Engineer: The target, an acyl-CoA binding protein from Morchella, is MTSAEFDAAVTAVNSFKKMPSQDDALLFYAYFKTAKFGKPTDGRPGLFDMKGRYKYDAWAKAADELSPEEAQKKYIELYESKKADYEN

The starting nanobody is QVQLQESGGGLVEAGGSLRLSCLGSGLTFSTLYNGWFRQAPGKEREFVASINSNGSSTNYADSVKGRFTISRDNAKNTVYLQMSSLKPEDTAVYYCAGGFLFLFDVWGQGTQVTVSS

Where do they meet?

Analyst: Along target helices and the loop carrying Phe16, Lys17 and Met19. The binder's CDR1 and CDR2 gather around target Asn14 and Ser15, while CDR3 covers a hydrophobic patch including Ala25, Phe28 and Tyr29 and reaches Lys33 and Lys55. Numbering is sequential along each chain, with no antibody scheme. All structures and outcomes here are computed, not measured.

Engineer: The first round is p.Ser53Ala in the binder's CDR2. Is it favourable or unfavourable?

Analyst: Neither; it is predicted to be neutral, and the start remains the running best. Alanine gives up the hydroxyl's hydrogen bonds to target Asn14 and Ser15 but keeps the backbone pairing and packing with Asn14. The hydroxyl seems dispensable.

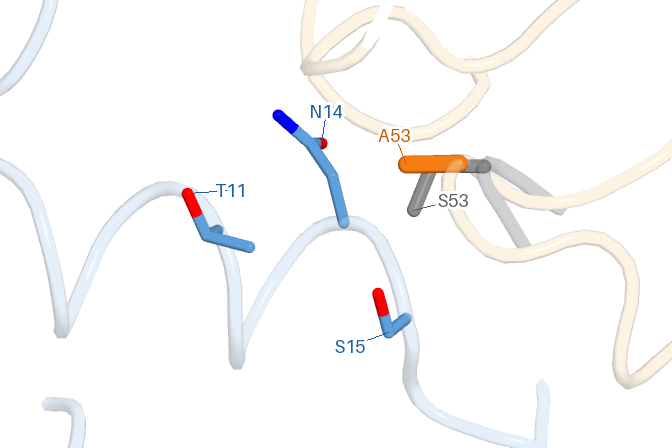
Close-up of p.Ser53Ala with target Thr11, Asn14 and Ser15, showing the old side chain in gray, the new in orange and target residues in blue. Only one of the repeated predictions is pictured each time, with dashes for its possible hydrogen bonds; only those that persist from model to model count as bonds in the text.

Engineer: What is your verdict on p.Phe104Tyr in CDR3: help, hindrance or neither?

Analyst: A predicted help, and it becomes the running best. Both residues bond to target Lys55 through their backbone, and binder Phe100 shifts its packing from target Phe32 toward Val13. The added hydroxyl finds no target partner, so the contacts leave the gain unexplained.

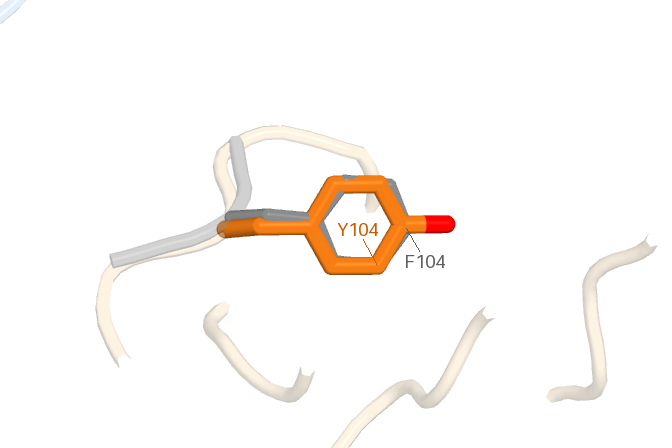
Close-up of p.Phe104Tyr, with no target residue near enough to be drawn.

Engineer: After p.Phe100Arg, also in CDR3, how well does it bind?

Analyst: Far less well, the prediction says, so the mutation is dropped. Phenylalanine lies against target Val13, Asn14, Phe28, Tyr29 and Tyr75; with arginine, no reliable complex emerges. Burying a charge in that largely hydrophobic pocket is probably costly.

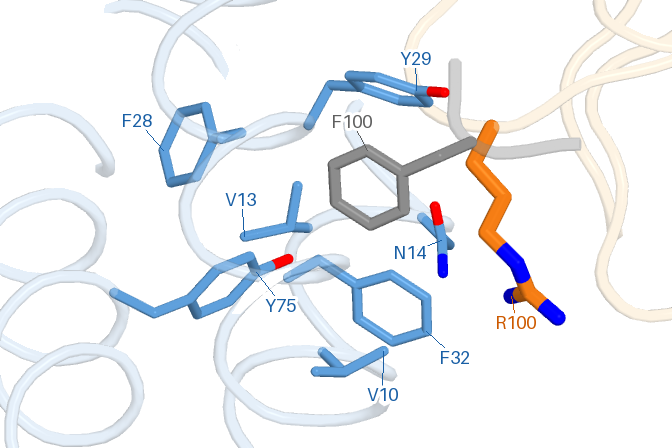
Close-up of p.Phe100Arg with target Val13, Asn14, Phe28, Tyr29 and Tyr75.

Engineer: Does p.Phe100Val confer improved recognition?

Analyst: Yes, predicted recognition improves greatly, and this is the new running best. Valine leaves target Val13, Asn14 and Tyr75 and sits against Phe28, Tyr29 and Phe32. Binder Gly99 gains a backbone hydrogen bond to target Asn14, and binder Leu101 reaches target Met19. A compact hydrophobic side chain may let the whole loop settle better.

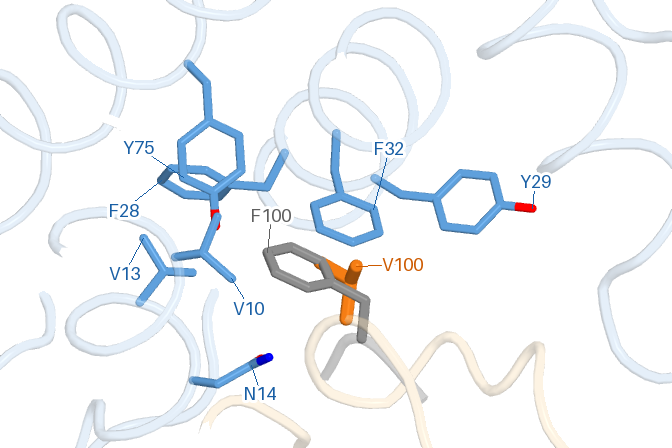
Close-up of p.Phe100Val with target Val13, Asn14, Phe28, Tyr29, Phe32 and Tyr75.

Engineer: Would p.Asp105Ser, in CDR3, bind more weakly or more strongly than the running best?

Analyst: Much more weakly, by prediction, so aspartate stays. It forms salt bridges with target Lys33 and Lys55, and both packs against and hydrogen-bonds to Tyr29. The serine variant has no dependable docking position, which suggests those lysines need a negative partner.

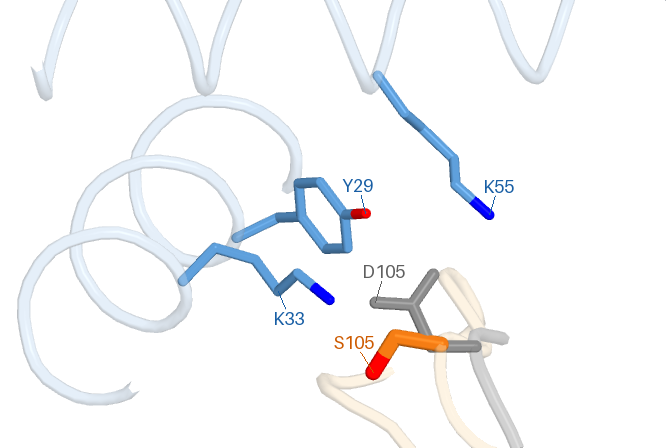
Close-up of p.Asp105Ser with target Tyr29, Lys33 and Lys55.

Engineer: How do p.Thr31Pro and p.Leu32Phe, together in CDR1, alter recognition?

Analyst: Predicted recognition worsens, and neither is kept. Proline still touches target Thr11, but the backbone bonds from binder positions 31 and 99 to target Asn14 disappear. Leu32 only grazes Asn14, and phenylalanine makes no lasting contact. Proline's rigid backbone may be responsible, though the two mutations aren't separated.

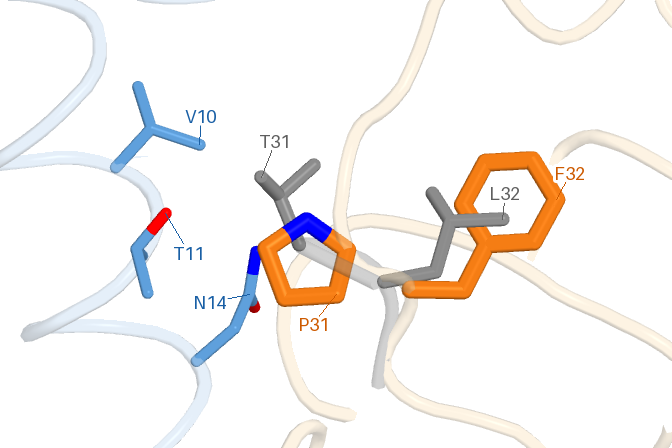
Close-up of p.Thr31Pro and p.Leu32Phe with target Val10, Thr11 and Asn14.

Engineer: Is p.Leu101Gly, in CDR3, favourable or unfavourable?

Analyst: Strongly unfavourable in the model, so leucine stays. Glycine keeps the backbone bond to target Asn14 but forfeits the packing against Val13, Met19, Pro20 and Ala25. Binder Val100 also loses target Phe28 and Tyr29. Leucine appears both to fill a hydrophobic hollow and to brace its neighbour.

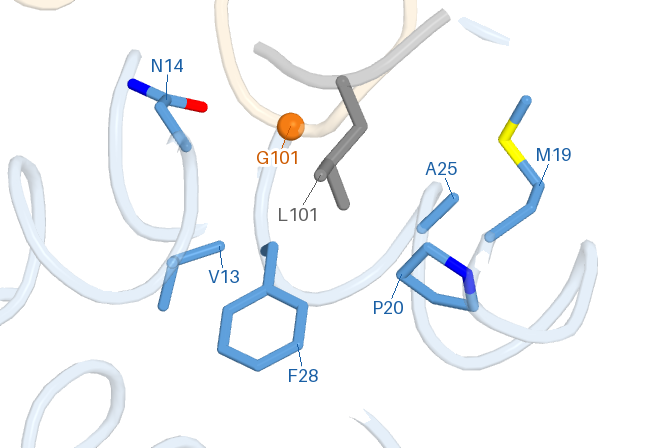
Close-up of p.Leu101Gly with target Val13, Asn14, Met19, Pro20 and Ala25.

Engineer: Your verdict on p.Thr31Gln, p.Leu103Ile and p.Tyr104Pro together?

Analyst: A large predicted hindrance; none is carried forward. Glutamine trades target Thr11 for Val10, isoleucine keeps leucine's contacts with Ala25, Leu26, Tyr29 and Lys55, and proline retains the backbone bond to Lys55. Elsewhere, binder Tyr33 and Leu101 lose target Met19, and binder Gly99 loses target Asn14. The loops may be displaced, but this round cannot say by which mutation.

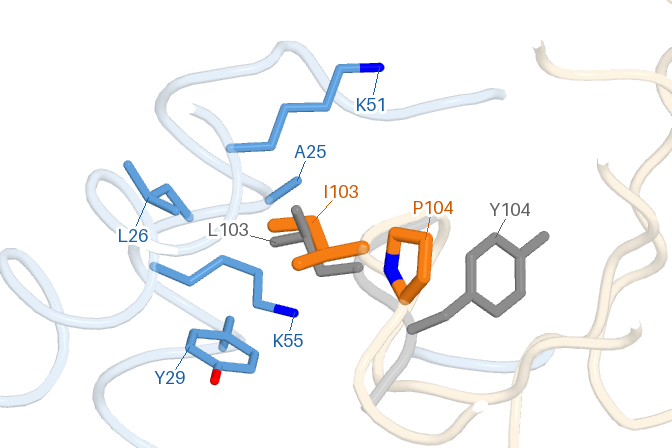
Close-up of p.Leu103Ile and p.Tyr104Pro with target Ala25, Leu26, Tyr29 and Lys55.

Engineer: After p.Asn52Tyr in CDR2, how well does it bind?

Analyst: Predicted binding is far poorer, so asparagine stays. It hydrogen-bonds to the backbone of target Ser15 and Phe16, whereas the tyrosine variant yields no trustworthy complex. A bulky ring probably cannot reproduce those close polar contacts.

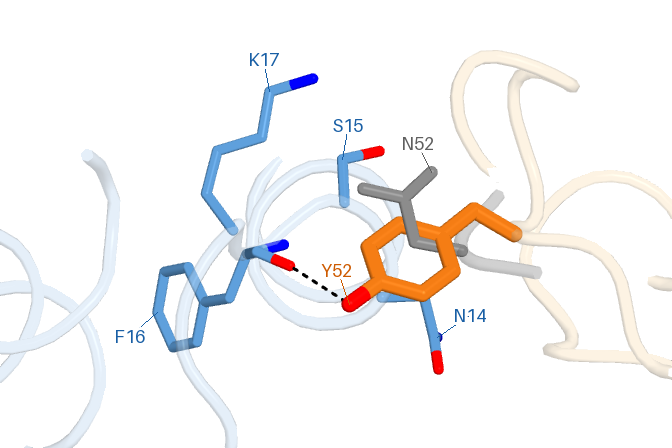
Close-up of p.Asn52Tyr with target Asn14, Ser15, Phe16 and Lys17.

Engineer: Do p.Tyr33Trp and p.Val100Phe together improve recognition?

Analyst: No, predicted recognition worsens sharply, and both are dropped. Binder Tyr33 rests on target Asn14 and Met19, and binder Val100 on the aromatic patch, but the variant has no convincing placement. Restoring Phe100 undoes an earlier gain. Since that earlier design still docked, tryptophan probably adds trouble of its own, perhaps by crowding.

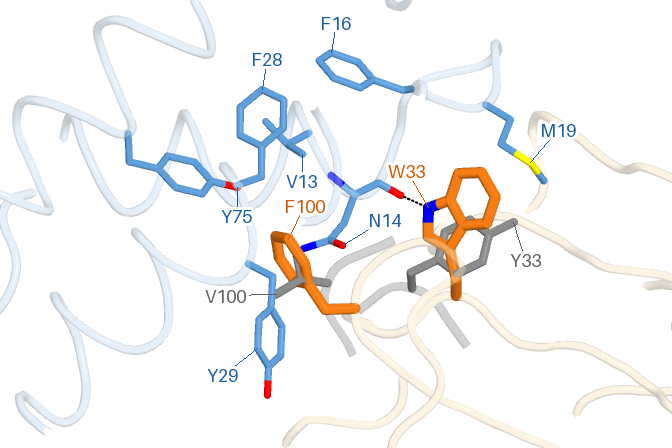
Close-up of p.Tyr33Trp and p.Val100Phe with target Asn14, Met19, Phe28 and Tyr29.

Engineer: Would p.Thr31Ser, p.Ser53Ala and p.Phe102Asp together bind more weakly or more strongly?

Analyst: More strongly, by prediction, and all three enter the running best. Ser31 keeps threonine's contacts with target Thr11 and Asn14. Ala53 sheds the hydroxyl's bonds but holds Asn14, while binder Asn54 gains a backbone bond to target Ser15. Asp102 keeps target Met19 and lets go of Gln22 and Ala25, so a ring seems unnecessary there. Alanine alone looked neutral earlier, but no single mutation can take the credit.

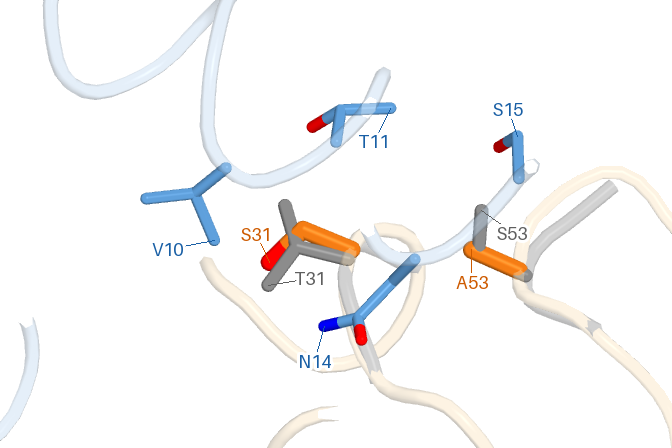
Close-up of p.Thr31Ser and p.Ser53Ala with target Thr11, Asn14 and Ser15.

Engineer: How do p.Ser31Asn, p.Asp102Gly and p.Tyr104Phe alter recognition?

Analyst: It worsens greatly in the prediction, so the running best stands. Asn31 and Phe104 preserve their predecessors' contacts, but Gly102 only brushes target Met19 and Lys51. The backbone bonds from binder Asn54 and Gly99 to target Ser15 and Asn14 vanish. Glycine may loosen CDR3, and Phe104 reverses an earlier gain, but their shares are unknown.

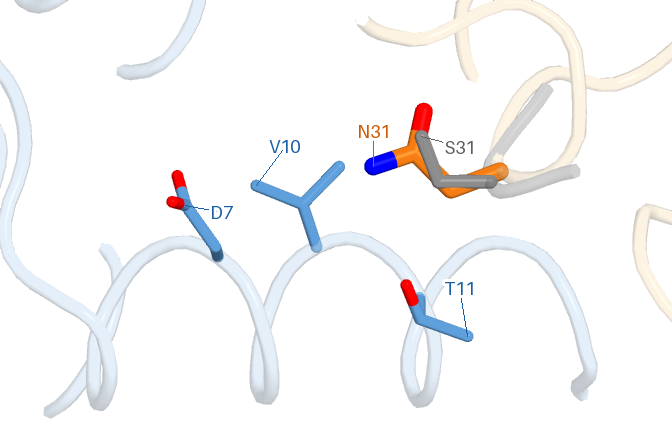
Close-up of p.Ser31Asn with target Asp7, Val10 and Thr11.

Engineer: Is p.Gly99Glu, in CDR3, favourable or unfavourable?

Analyst: Unfavourable in the model, so glycine stays. Glutamate keeps the backbone bond to target Asn14 and adds packing against Phe32, but binder Val100 loses target Phe28. The new side chain may nudge valine out of its seat.

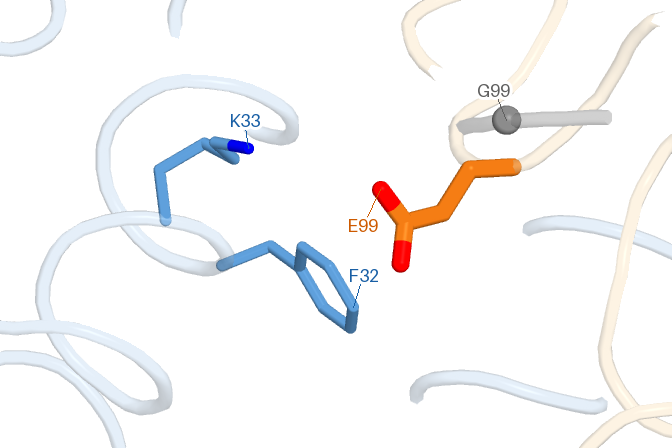
Close-up of p.Gly99Glu with target Phe32 and Lys33.

Engineer: And p.Tyr104Pro alone: help, hindrance or neither?

Analyst: A large predicted hindrance, so tyrosine stays. The backbone bond to target Lys55 survives, but binder Asp105 loses its salt bridge to that lysine, and binder Gly99 its bond to target Asn14. New contacts, such as binder Gln1 with target Phe37, don't compensate. Proline probably distorts CDR3, and may have done so in the earlier triple mutation.

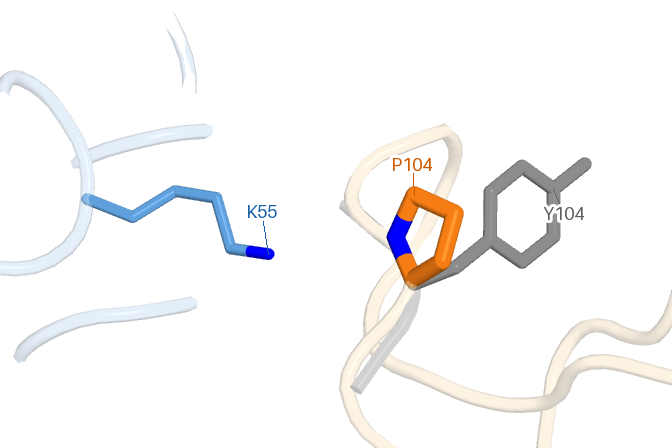
Close-up of p.Tyr104Pro with target Lys55.

Engineer: After p.Asn34Met in CDR1 and p.Ser57Ala in CDR2, how well does it bind?

Analyst: Better than before, by prediction, and both join the running best. Ala57 packs against target Lys17, where serine hydrogen-bonded to the backbone. Position 34 has no stable target contact with either side chain, so any effect is presumably within the nanobody. The contacts don't reveal which mutation matters.

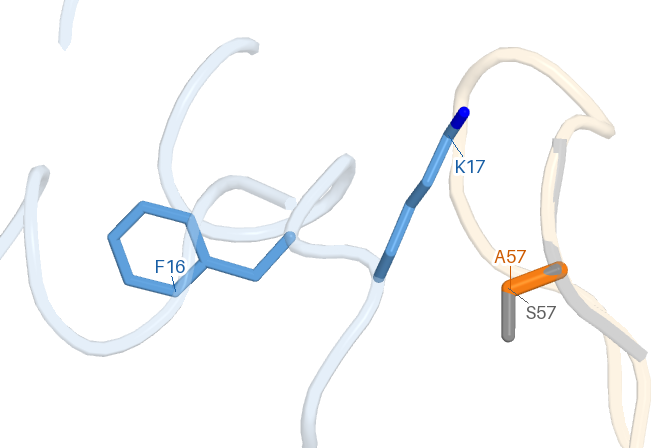
Close-up of p.Ser57Ala with target Phe16 and Lys17.

Engineer: Do p.Ser31Glu, p.Gly99Arg and p.Leu101Tyr improve recognition?

Analyst: No, predicted recognition falls steeply, and they are discarded. All three original residues make backbone bonds to target Asn14, and leucine also fills the hydrophobic hollow. The variant has no credible bound arrangement. Larger side chains may overcrowd this area, though none is tested alone.

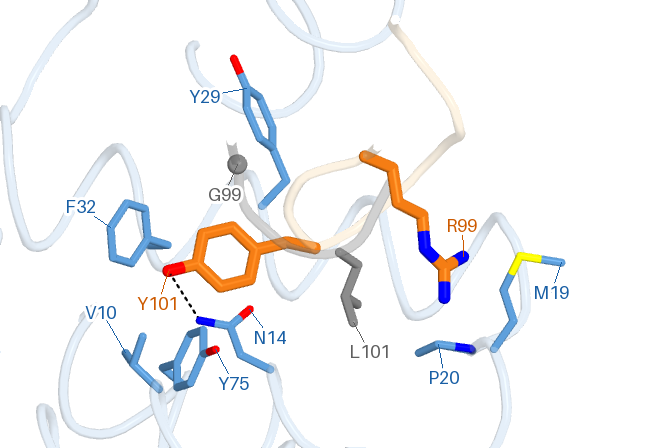
Close-up of p.Gly99Arg and p.Leu101Tyr with target Asn14, Met19, Pro20, Tyr29 and Phe32.

Engineer: Which design is best overall?

Analyst: The one carrying p.Thr31Ser, p.Asn34Met, p.Ser53Ala, p.Ser57Ala, p.Phe100Val, p.Phe102Asp and p.Phe104Tyr. It is predicted to bind far better than the start, with a confidently modelled interface.

Its sequence is QVQLQESGGGLVEAGGSLRLSCLGSGLTFSSLYMGWFRQAPGKEREFVASINANGSATNYADSVKGRFTISRDNAKNTVYLQMSSLKPEDTAVYYCAGGVLDLYDVWGQGTQVTVSS

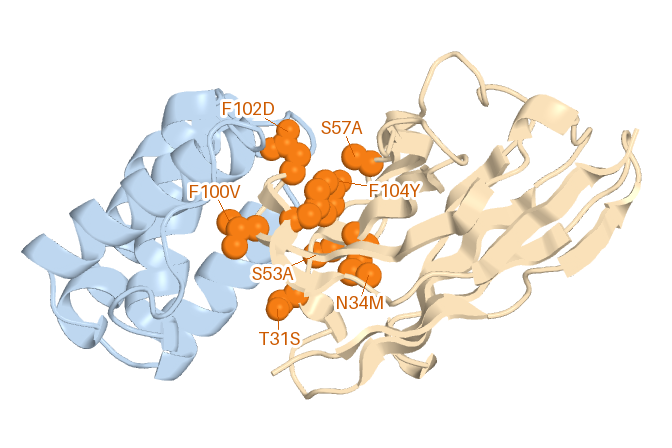
The whole final complex, with the target pale blue, the binder pale orange and side chains that differ from the start as orange spheres.

Engineer: What does this target want from a binder?

Analyst: The predictions favor backbone hydrogen bonds to target Asn14 from binder positions 31, 53, 99 and 101, with a compact polar Asn52 meeting the backbone of target Ser15 and Phe16. The hydrophobic patch suits a small valine at binder position 100 and leucine at 101, alongside Leu103. Target Lys33 and Lys55 call for a negative charge at binder position 105.

On the binder, the predictions also favor glycine at 99 and tyrosine at 33 and 104, and accept small residues at 31, 53 and 57. They argue against arginine or phenylalanine at 100, glycine at 101, a bulky ring at 52, serine at 105 and proline at 104, which keeps its own contact while disturbing its neighbours'.